Q: The target is an N-acetylmuramidase domain-containing protein from Gammaproteobacteria.

Target sequence: MNVAERLGCEVASIKAVSEVESSGDAYFSNGKPKMLFEAHIFSRLTSRAYDTTHPSISSRTWNRSLYMGGISEYTRLNKAIELNPNAAIQSASWGRFQIMGFNFKLAGYSTAEAFVEGMFKSERSQLNAFLTFVEKSGLVEHIRDKNWAAFARGYNGSQYQQNQYDLKLEKAYKKYASLKVTS

Starting minibinder: ESKFLLEFLFRFMFQTLFIDSPEELEEVFEDHLSFLEEIKESPESEEEEEEILSEVKESLEVYAEKFRKRHPDDEKRKLLENFLKKAKEILER

Backbone model:
């Protein structure tokens, strides 16, 4: 059963949401999932144990200057894995939809490690994780009903009109509905 | 740049709505306040600042609405209200 059938949504609606809510490529050029490591989350999940000894990967507060960006984020992640692998992977956002690793259960995985394996496996696994997260967040009914304003408000927040998310979703839906894709 | 940071922050805040531990939530709220401090200091003009602060205020209202629906208990409600008070103080500086 494909994801559209499982959620009771048109395929065109699923494709529209996937397109509009994507933050770009699913993988870096080296084949690893797009990833951003969050030192303040690592600090929290490790009870501040590394804030003094490893300030580049563990910080009590959010600190924009610690980001390396792009593929180089794996340098920070790998250092954190040496200290606490489970906390490290939970402290990063992963894939095309930038789901935080600590939400692995909402993404449909029993462990953070299984979630990361899914992010490496395929773009389809990343999409399925995102849609499971949306479903468990209570927003699937808006996709099913094609109520794009309600979905955009729920997922993107009150600024959805200023950023035109509802209009982007409607436009993407009409595009995919006109293509008559096989499900 | 500043708009991208706002979208990142509020998607991140949305993903933390499902944390149930009051102790963890209190720490997460401090993280949110740290983000707001950085965003408050990021604009290069008064016009950019006004736009950002308006979007933050509106997004915090949506966040609070979702949080109260998710966490109806008094203990977490008090944590939320303290967070909103501190967030307002940051935004009004």
């Amino acid at each position: 059963m494909n994801v559209a059938e499982r959620l009771g949504c048109e395929v065109a609606s699923i494709k529209a949401v996937s397109e509009v809510e994507s933050s770009g490529d699913a993988y870096f050029s080296n084949g690893k999932p797009k990833m951003l490591f969050e030192a303040h989350i690592f600090s929290r999940l490790t009870s501040r144990a590394y804030d003094t000894t490893h300030p580049s990967i563990s910080s009590r507060t959010w600190n924009r200057s610690l980001y390396m960006g792009g593929i180089s984020e794996y340098t920070r992640l790998n250092k954190a894995i040496e200290l606490n692998p489970n906390a490290a992977i939970q402290s990063a956002s992963w894939g095309r939809f930038q789901i935080m690793g600590f939400n692995f259960k909402l993404a449909g995985y029993s462990t953070a490690e299984a979630f990361v394996e899914g992010m490496f496996k395929s773009e389809r696994s990343q999409l399925n994780a995102f849609l499971t997260f949306v479903e468990k967040s209570g927003l699937v009914e808006h996709i099913r009903d094609k109520n794009w304003a309600a979905f955009a408000r729920g997922y993107n927040g009150s600024q959805y009109q200023q950023n035109q998310y509802d209009l982007k979703l409607e436009k993407a839906y009409k595009k995919y509905a006109s293509l008559k894709v096989t499900s | 740049e500043s708009k991208f940071l706002l979208e990142f922050l509020f998607r991140f805040m949305f993903q933390t709505l499902f944390i149930d531990s009051p102790e963890e939530l209190e720490e997460v709220f401090e993280d949110h306040l740290s983000f707001l401090e950085e965003i408050k200091e990021s604009p290069e003009s008064e016009e950019e600042e006004e736009e950002i602060l308006s979007e933050v205020k509106e997004s915090l209202e949506v966040y609070a609405e979702k949080f109260r629906k998710r966490h109806p208990d008094d203990e977490k409600r008090k944590l939320l209200e303290n967070f909103l008070k501190k967030a307002k103080e940051i935004l009004e500086r």

A: Every structure and binding verdict here comes from a computed prediction, not a measurement.

Q: What happens when the binder takes Phe8Lys and Phe10Tyr?

A: The modelled interface improves greatly, and this becomes the parent sequence. Both phenylalanines only graze the target, whereas Lys8 forms a salt bridge with target Glu38, and Tyr10 hydrogen-bonds to the backbone of target Gly154 while lying along Tyr155 to Gly157. Helix 1 seems to profit from finding polar partners, though neither change is tested alone.

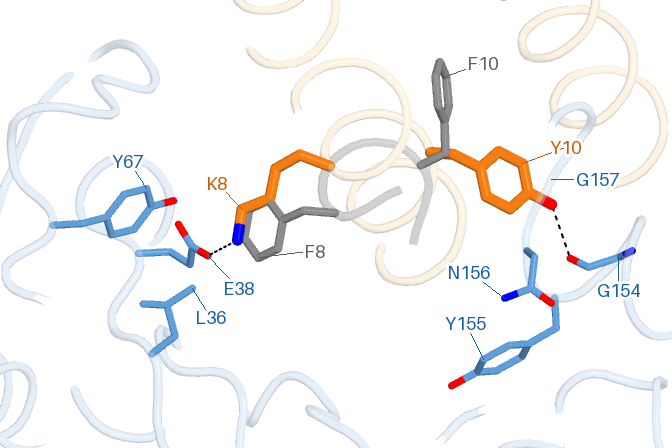
Phe8Lys and Phe10Tyr, with old side chains in gray, new ones in orange, and target residues including Glu38 and Gly154 in blue. Only one of the repeated predictions is pictured each time, with dashes for its possible hydrogen bonds; a bond that most other predictions lack is treated as absent in the text.

Q: What about Tyr10Gln with Ser59Thr?

A: That is a poorer predicted binder, so the parent sequence stands. Gln10 reaches the backbone of target Ser158 but gives up the tyrosine's contacts. In helix 3, Thr59 keeps serine's hydrogen bond to target Ser158, making the lost ring the likelier cause.

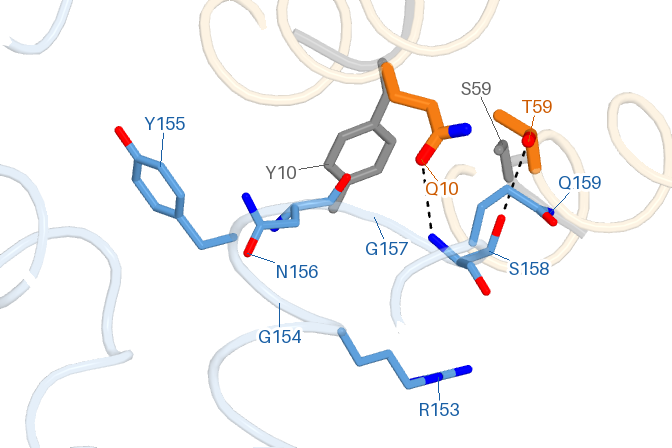
Tyr10Gln and Ser59Thr beside the target stretch from Arg153 to Gln159.

Q: And Lys66Thr alone?

A: It is predicted to be harmless, but is not kept. Lys66 in helix 3 only brushes target Ser137, Leu139 and Gly154, so little seems lost when threonine makes no lasting contact.

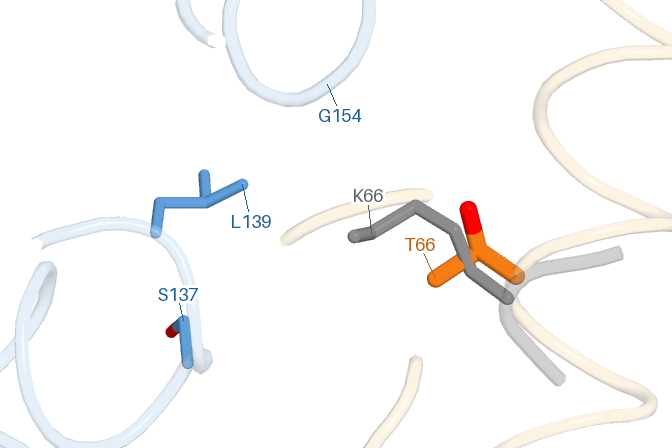
Lys66Thr with target Ser137, Leu139 and Gly154.

Q: How do Glu55Leu and Val62Ile fare?

A: Together they are expected to help, and both enter the parent sequence. Binder position 55 trades a hydrogen bond to target Gln162 for packing and a backbone hydrogen bond with Ser158. Ile62 keeps valine's contact with target Arg153 and also reaches Gly157. These nonpolar side chains may seat helix 3 more snugly against the target loop.

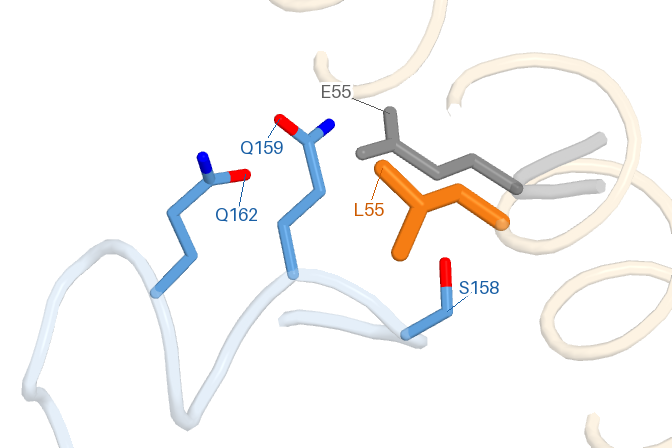
Glu55Leu near target Ser158, Gln159 and Gln162.

Q: What does Thr16Glu do?

A: This change is predicted to be advantageous and is carried forward. Glu16 in helix 1 still rests against target Phe102 and adds a salt bridge to Arg44. Its longer, negatively charged side chain plausibly suits that arginine.

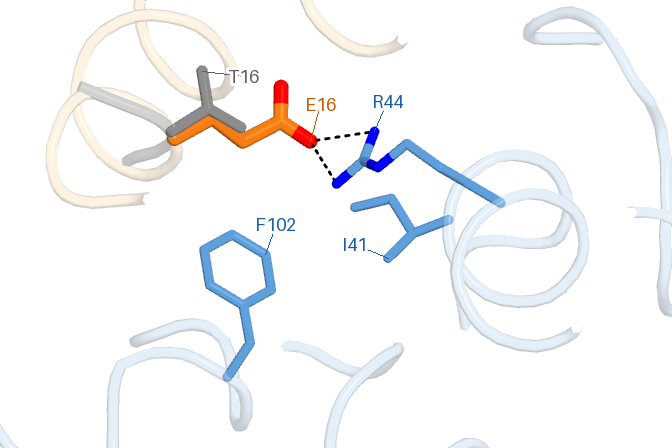
Thr16Glu with target Ile41, Arg44 and Phe102.

Q: The next step combines Arg11Phe, Ser21Asp and Phe35Met. What follows?

A: The modelled interface improves, and all three join the parent sequence. Binder position 11 leaves target Tyr155, where arginine makes a hydrogen bond, for Met100, a natural partner for an aromatic ring. The binder's loop position 21 stays off the interface, and Met35 in helix 2 meets target Trp62 as phenylalanine does. Phe11 shifts contacts most visibly, but the credit belongs to the group.

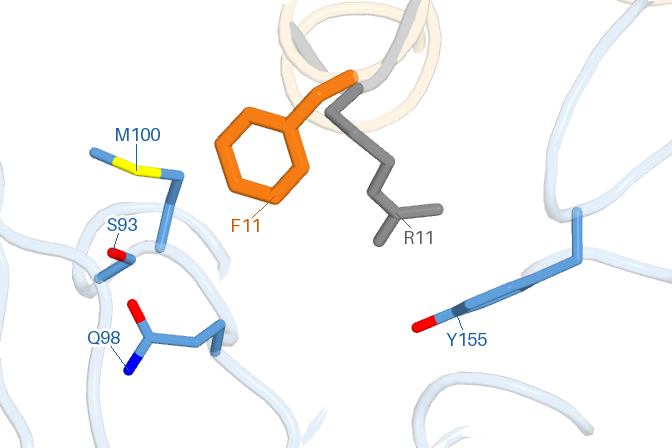
Arg11Phe among target Ser93, Gln98, Met100 and Tyr155.

Q: What comes of Phe18His with Glu27Asp?

A: The pair is predicted to be tolerated, without gain, and is set aside. In the binder's loop, His18 retains target Leu106 and Ser137, exchanging Phe133 for a hydrogen bond to the Lys136 backbone. Asp27, shorter but still acidic, preserves the salt bridge to target Arg48.

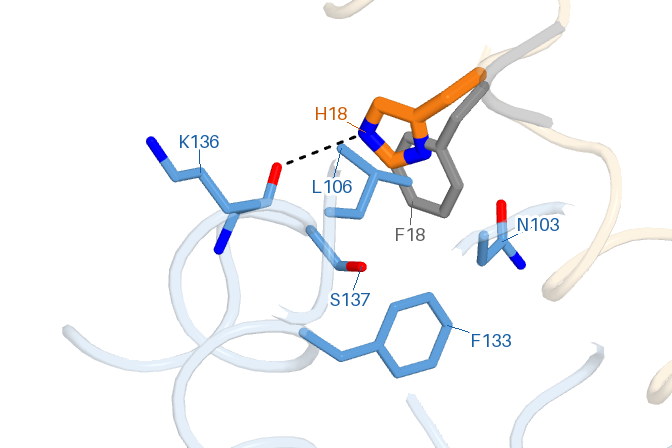
Phe18His near target Leu106, Phe133, Lys136 and Ser137.

Q: And Leu6Phe with Glu24Lys?

A: The modelled interface deteriorates, so both are dropped. Phe6 touches target Gln159 just as leucine does, although binder Lys3 loses its hold there. Lys24 in helix 2 forfeits the salt bridge to target Arg44. Reversing a charge near that arginine is a plausible cause, though not an isolated one.

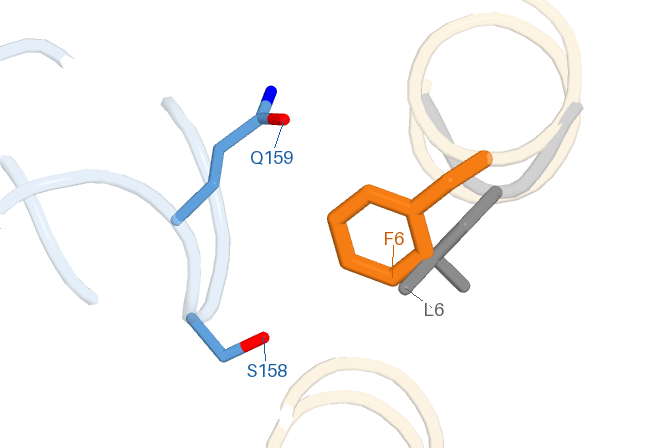
Leu6Phe beside target Ser158 and Gln159.

Q: How about Phe4Tyr and Phe14Arg?

A: Predicted binding is about level, and the parent sequence stays. Tyr4 adds target Trp62 to the existing Arg64 contact. Arg14 loses target Ser137 and Leu139 but stays against Phe133 and Tyr155, hydrogen-bonding to the latter's backbone. Gains and losses may cancel.

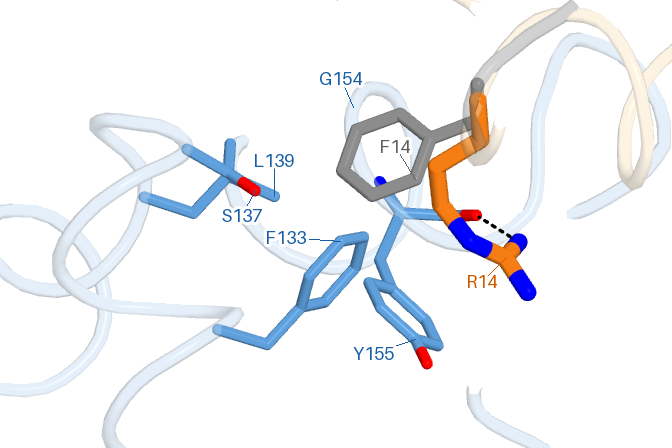
Phe14Arg with target Phe133, Ser137, Leu139 and Tyr155.

Q: What is the effect of Glu1Leu with Phe14Pro?

A: They are predicted to be severely damaging and are discarded. Leu1 cannot keep the salt bridge to target Arg64, and Pro14 loses all the phenylalanine's steady contacts. Proline lacks the backbone hydrogen that a helix relies on, so it may distort helix 1, which would fit binder Lys3 letting go of target Gln159 and Gln162.

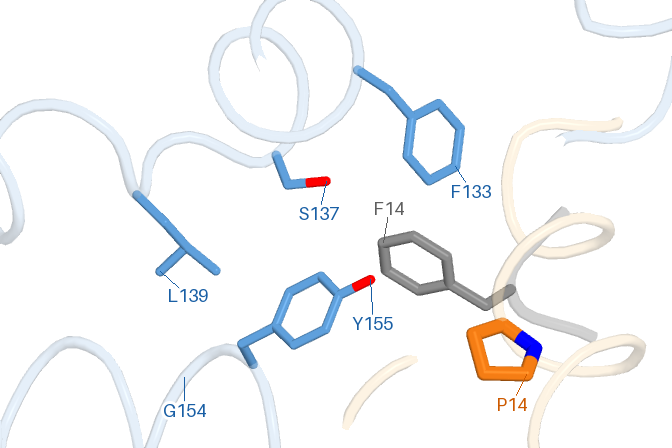
Phe14Pro with target Phe133, Ser137, Leu139 and Tyr155.

Q: And Pro72Lys?

A: It is expected neither to help nor to hurt, and is not adopted. This binder loop position makes no sustained contact with the target as either residue.

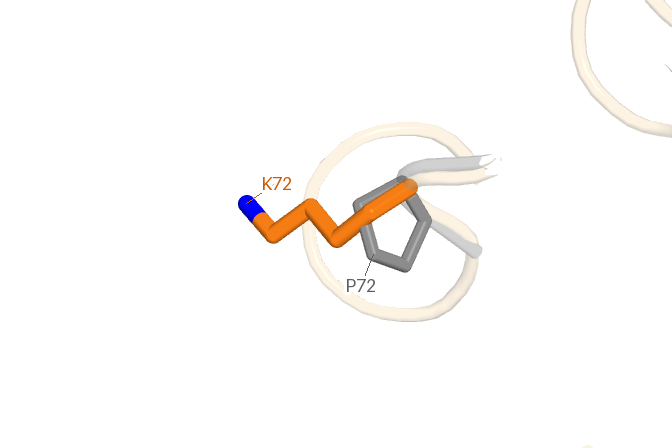
Pro72Lys, with no target residue near enough to draw.

Q: What happens with Lys3Glu, Phe4Tyr and Glu16Ser?

A: The modelled interface holds steady, leaving the parent sequence in place. Glu3 keeps the hydrogen bonds to target Gln159 and Gln162 without lysine's packing, and Tyr4 again adds target Trp62. Ser16 gives up the salt bridge to target Arg44 and only skims Phe102. Since Glu16 is favored when introduced alone, the other changes may compensate, but the contacts do not settle this.

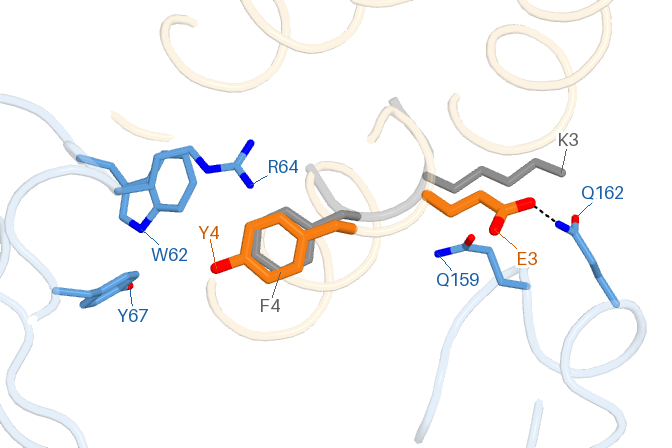
Lys3Glu and Phe4Tyr near target Trp62, Arg64, Gln159 and Gln162.

Q: How do Phe14Asn and Glu65Ala turn out?

A: They are predicted to be harmless, though neither is retained. Asn14 replaces the ring's packing with a hydrogen bond to the backbone of target Tyr155, and Ala65 loses the salt bridge to target Arg153. Binder Lys66 gains a hydrogen bond to the backbone of target Gly154, so new polar contacts may offset the losses.

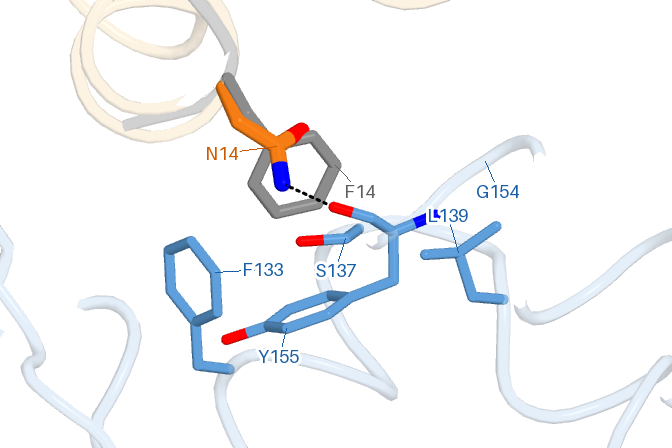
Phe14Asn with target Phe133, Leu139, Gly154 and Tyr155.

Q: What about Glu38Gln in the binder?

A: Predicted binding hardly moves, so the parent sequence keeps glutamate. This helix 2 position goes from leaning on target Trp62 to hydrogen-bonding with its backbone, apparently an even exchange.

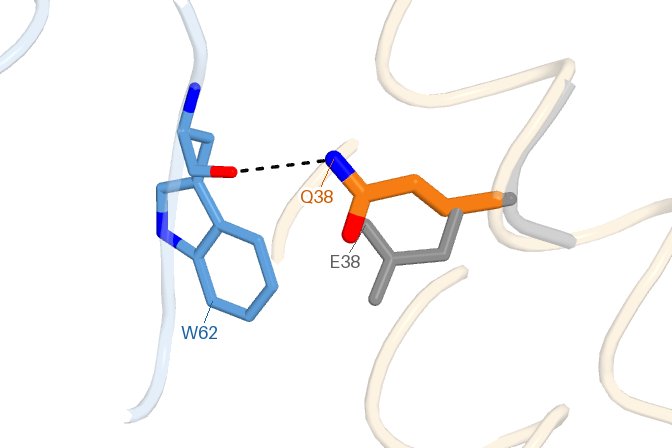
Binder Glu38Gln beside target Trp62.

Q: And a step with Phe11Trp, Ile19Glu and Glu38Tyr?

A: It is expected to hurt and is not kept. Trp11 reaches target Ser93 and Gln98 as well as Met100, Glu19 loses faint contact with target Arg44 and Phe102, and Tyr38 stays on target Trp62. Binder Gln15 and Val28 slip away from target Phe133 and Arg44, respectively. The added bulk may shift the binder, but no single cause is clear.

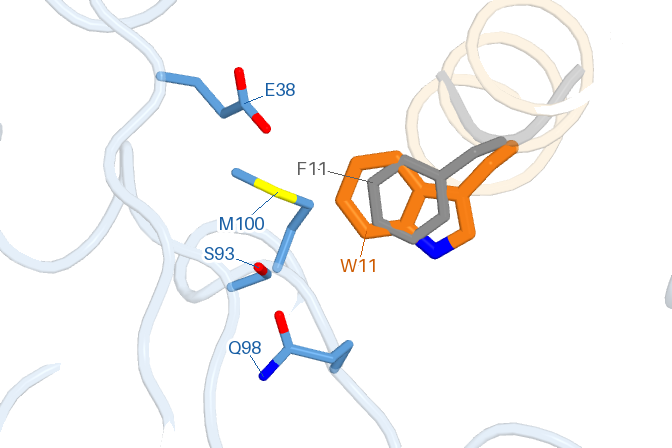
Phe11Trp among target Glu38, Ser93, Gln98 and Met100.

Q: What do Phe12Ala, Leu55Val and Lys66Met give?

A: A much poorer predicted binder, which is rejected. Phe12 nestles against target Glu38, His40, Ile41 and Trp62, and alanine keeps none of this. Val55 retains its backbone hydrogen bond to target Ser158 but loses leucine's packing, while Met66 still meets target Gly154. Binder Lys3 also loses contacts. Removing the ring probably matters, though the shorter Val55 may contribute.

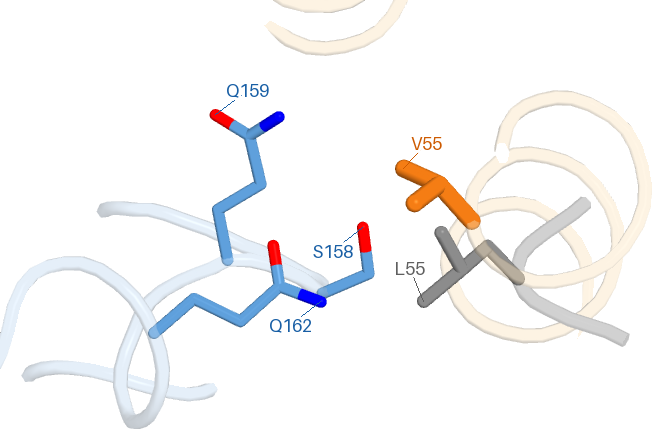
Leu55Val near target Ser158, Gln159 and Gln162.

Q: Which design comes out best overall?

A: The one carrying Phe8Lys, Phe10Tyr, Arg11Phe, Thr16Glu, Ser21Asp, Phe35Met, Glu55Leu and Val62Ile. It is a far better predicted binder than the start, and its interface is modelled with confidence.

Final sequence: ESKFLLEKLYFFMFQELFIDDPEELEEVFEDHLSMLEEIKESPESEEEEEEILSLVKESLEIYAEKFRKRHPDDEKRKLLENFLKKAKEILER

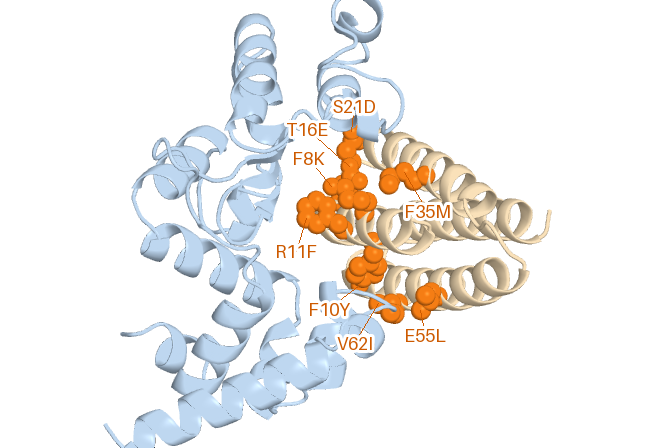
The whole final complex, with the target pale blue, the binder pale orange, and side chains that differ from the start as orange spheres.

Q: What does this target want from a binder?

A: The predictions favor a helix 1 that mixes rings with well-placed polar groups. Binder Lys8 pairs with target Glu38, Tyr10 bonds to the backbone of target Gly154, Phe11 covers target Met100, and Phe12 sits against target His40, Ile41 and Trp62. Binder Gln15, never varied, hydrogen-bonds to target Met100 and Asn103.

Around that core, they favor acidic side chains at binder positions 16, 24, 27 and 31, facing target Arg44 and Arg48. In helix 3, they favor nonpolar Leu55 and Ile62 against the target loop around Ser158.

There is latitude at binder positions 14 and 18, where the phenylalanines near target Phe133 can give way to polar residues that hydrogen-bond to the target backbone. Binder Thr66, Lys72 and Gln38 are each predicted to be tolerated too.

The binder changes to avoid are inferred from combined steps: proline within helix 1, loss of the ring at 10 or 12, a positive charge at 24, and possibly extra bulk at 11 or a shorter side chain at 55.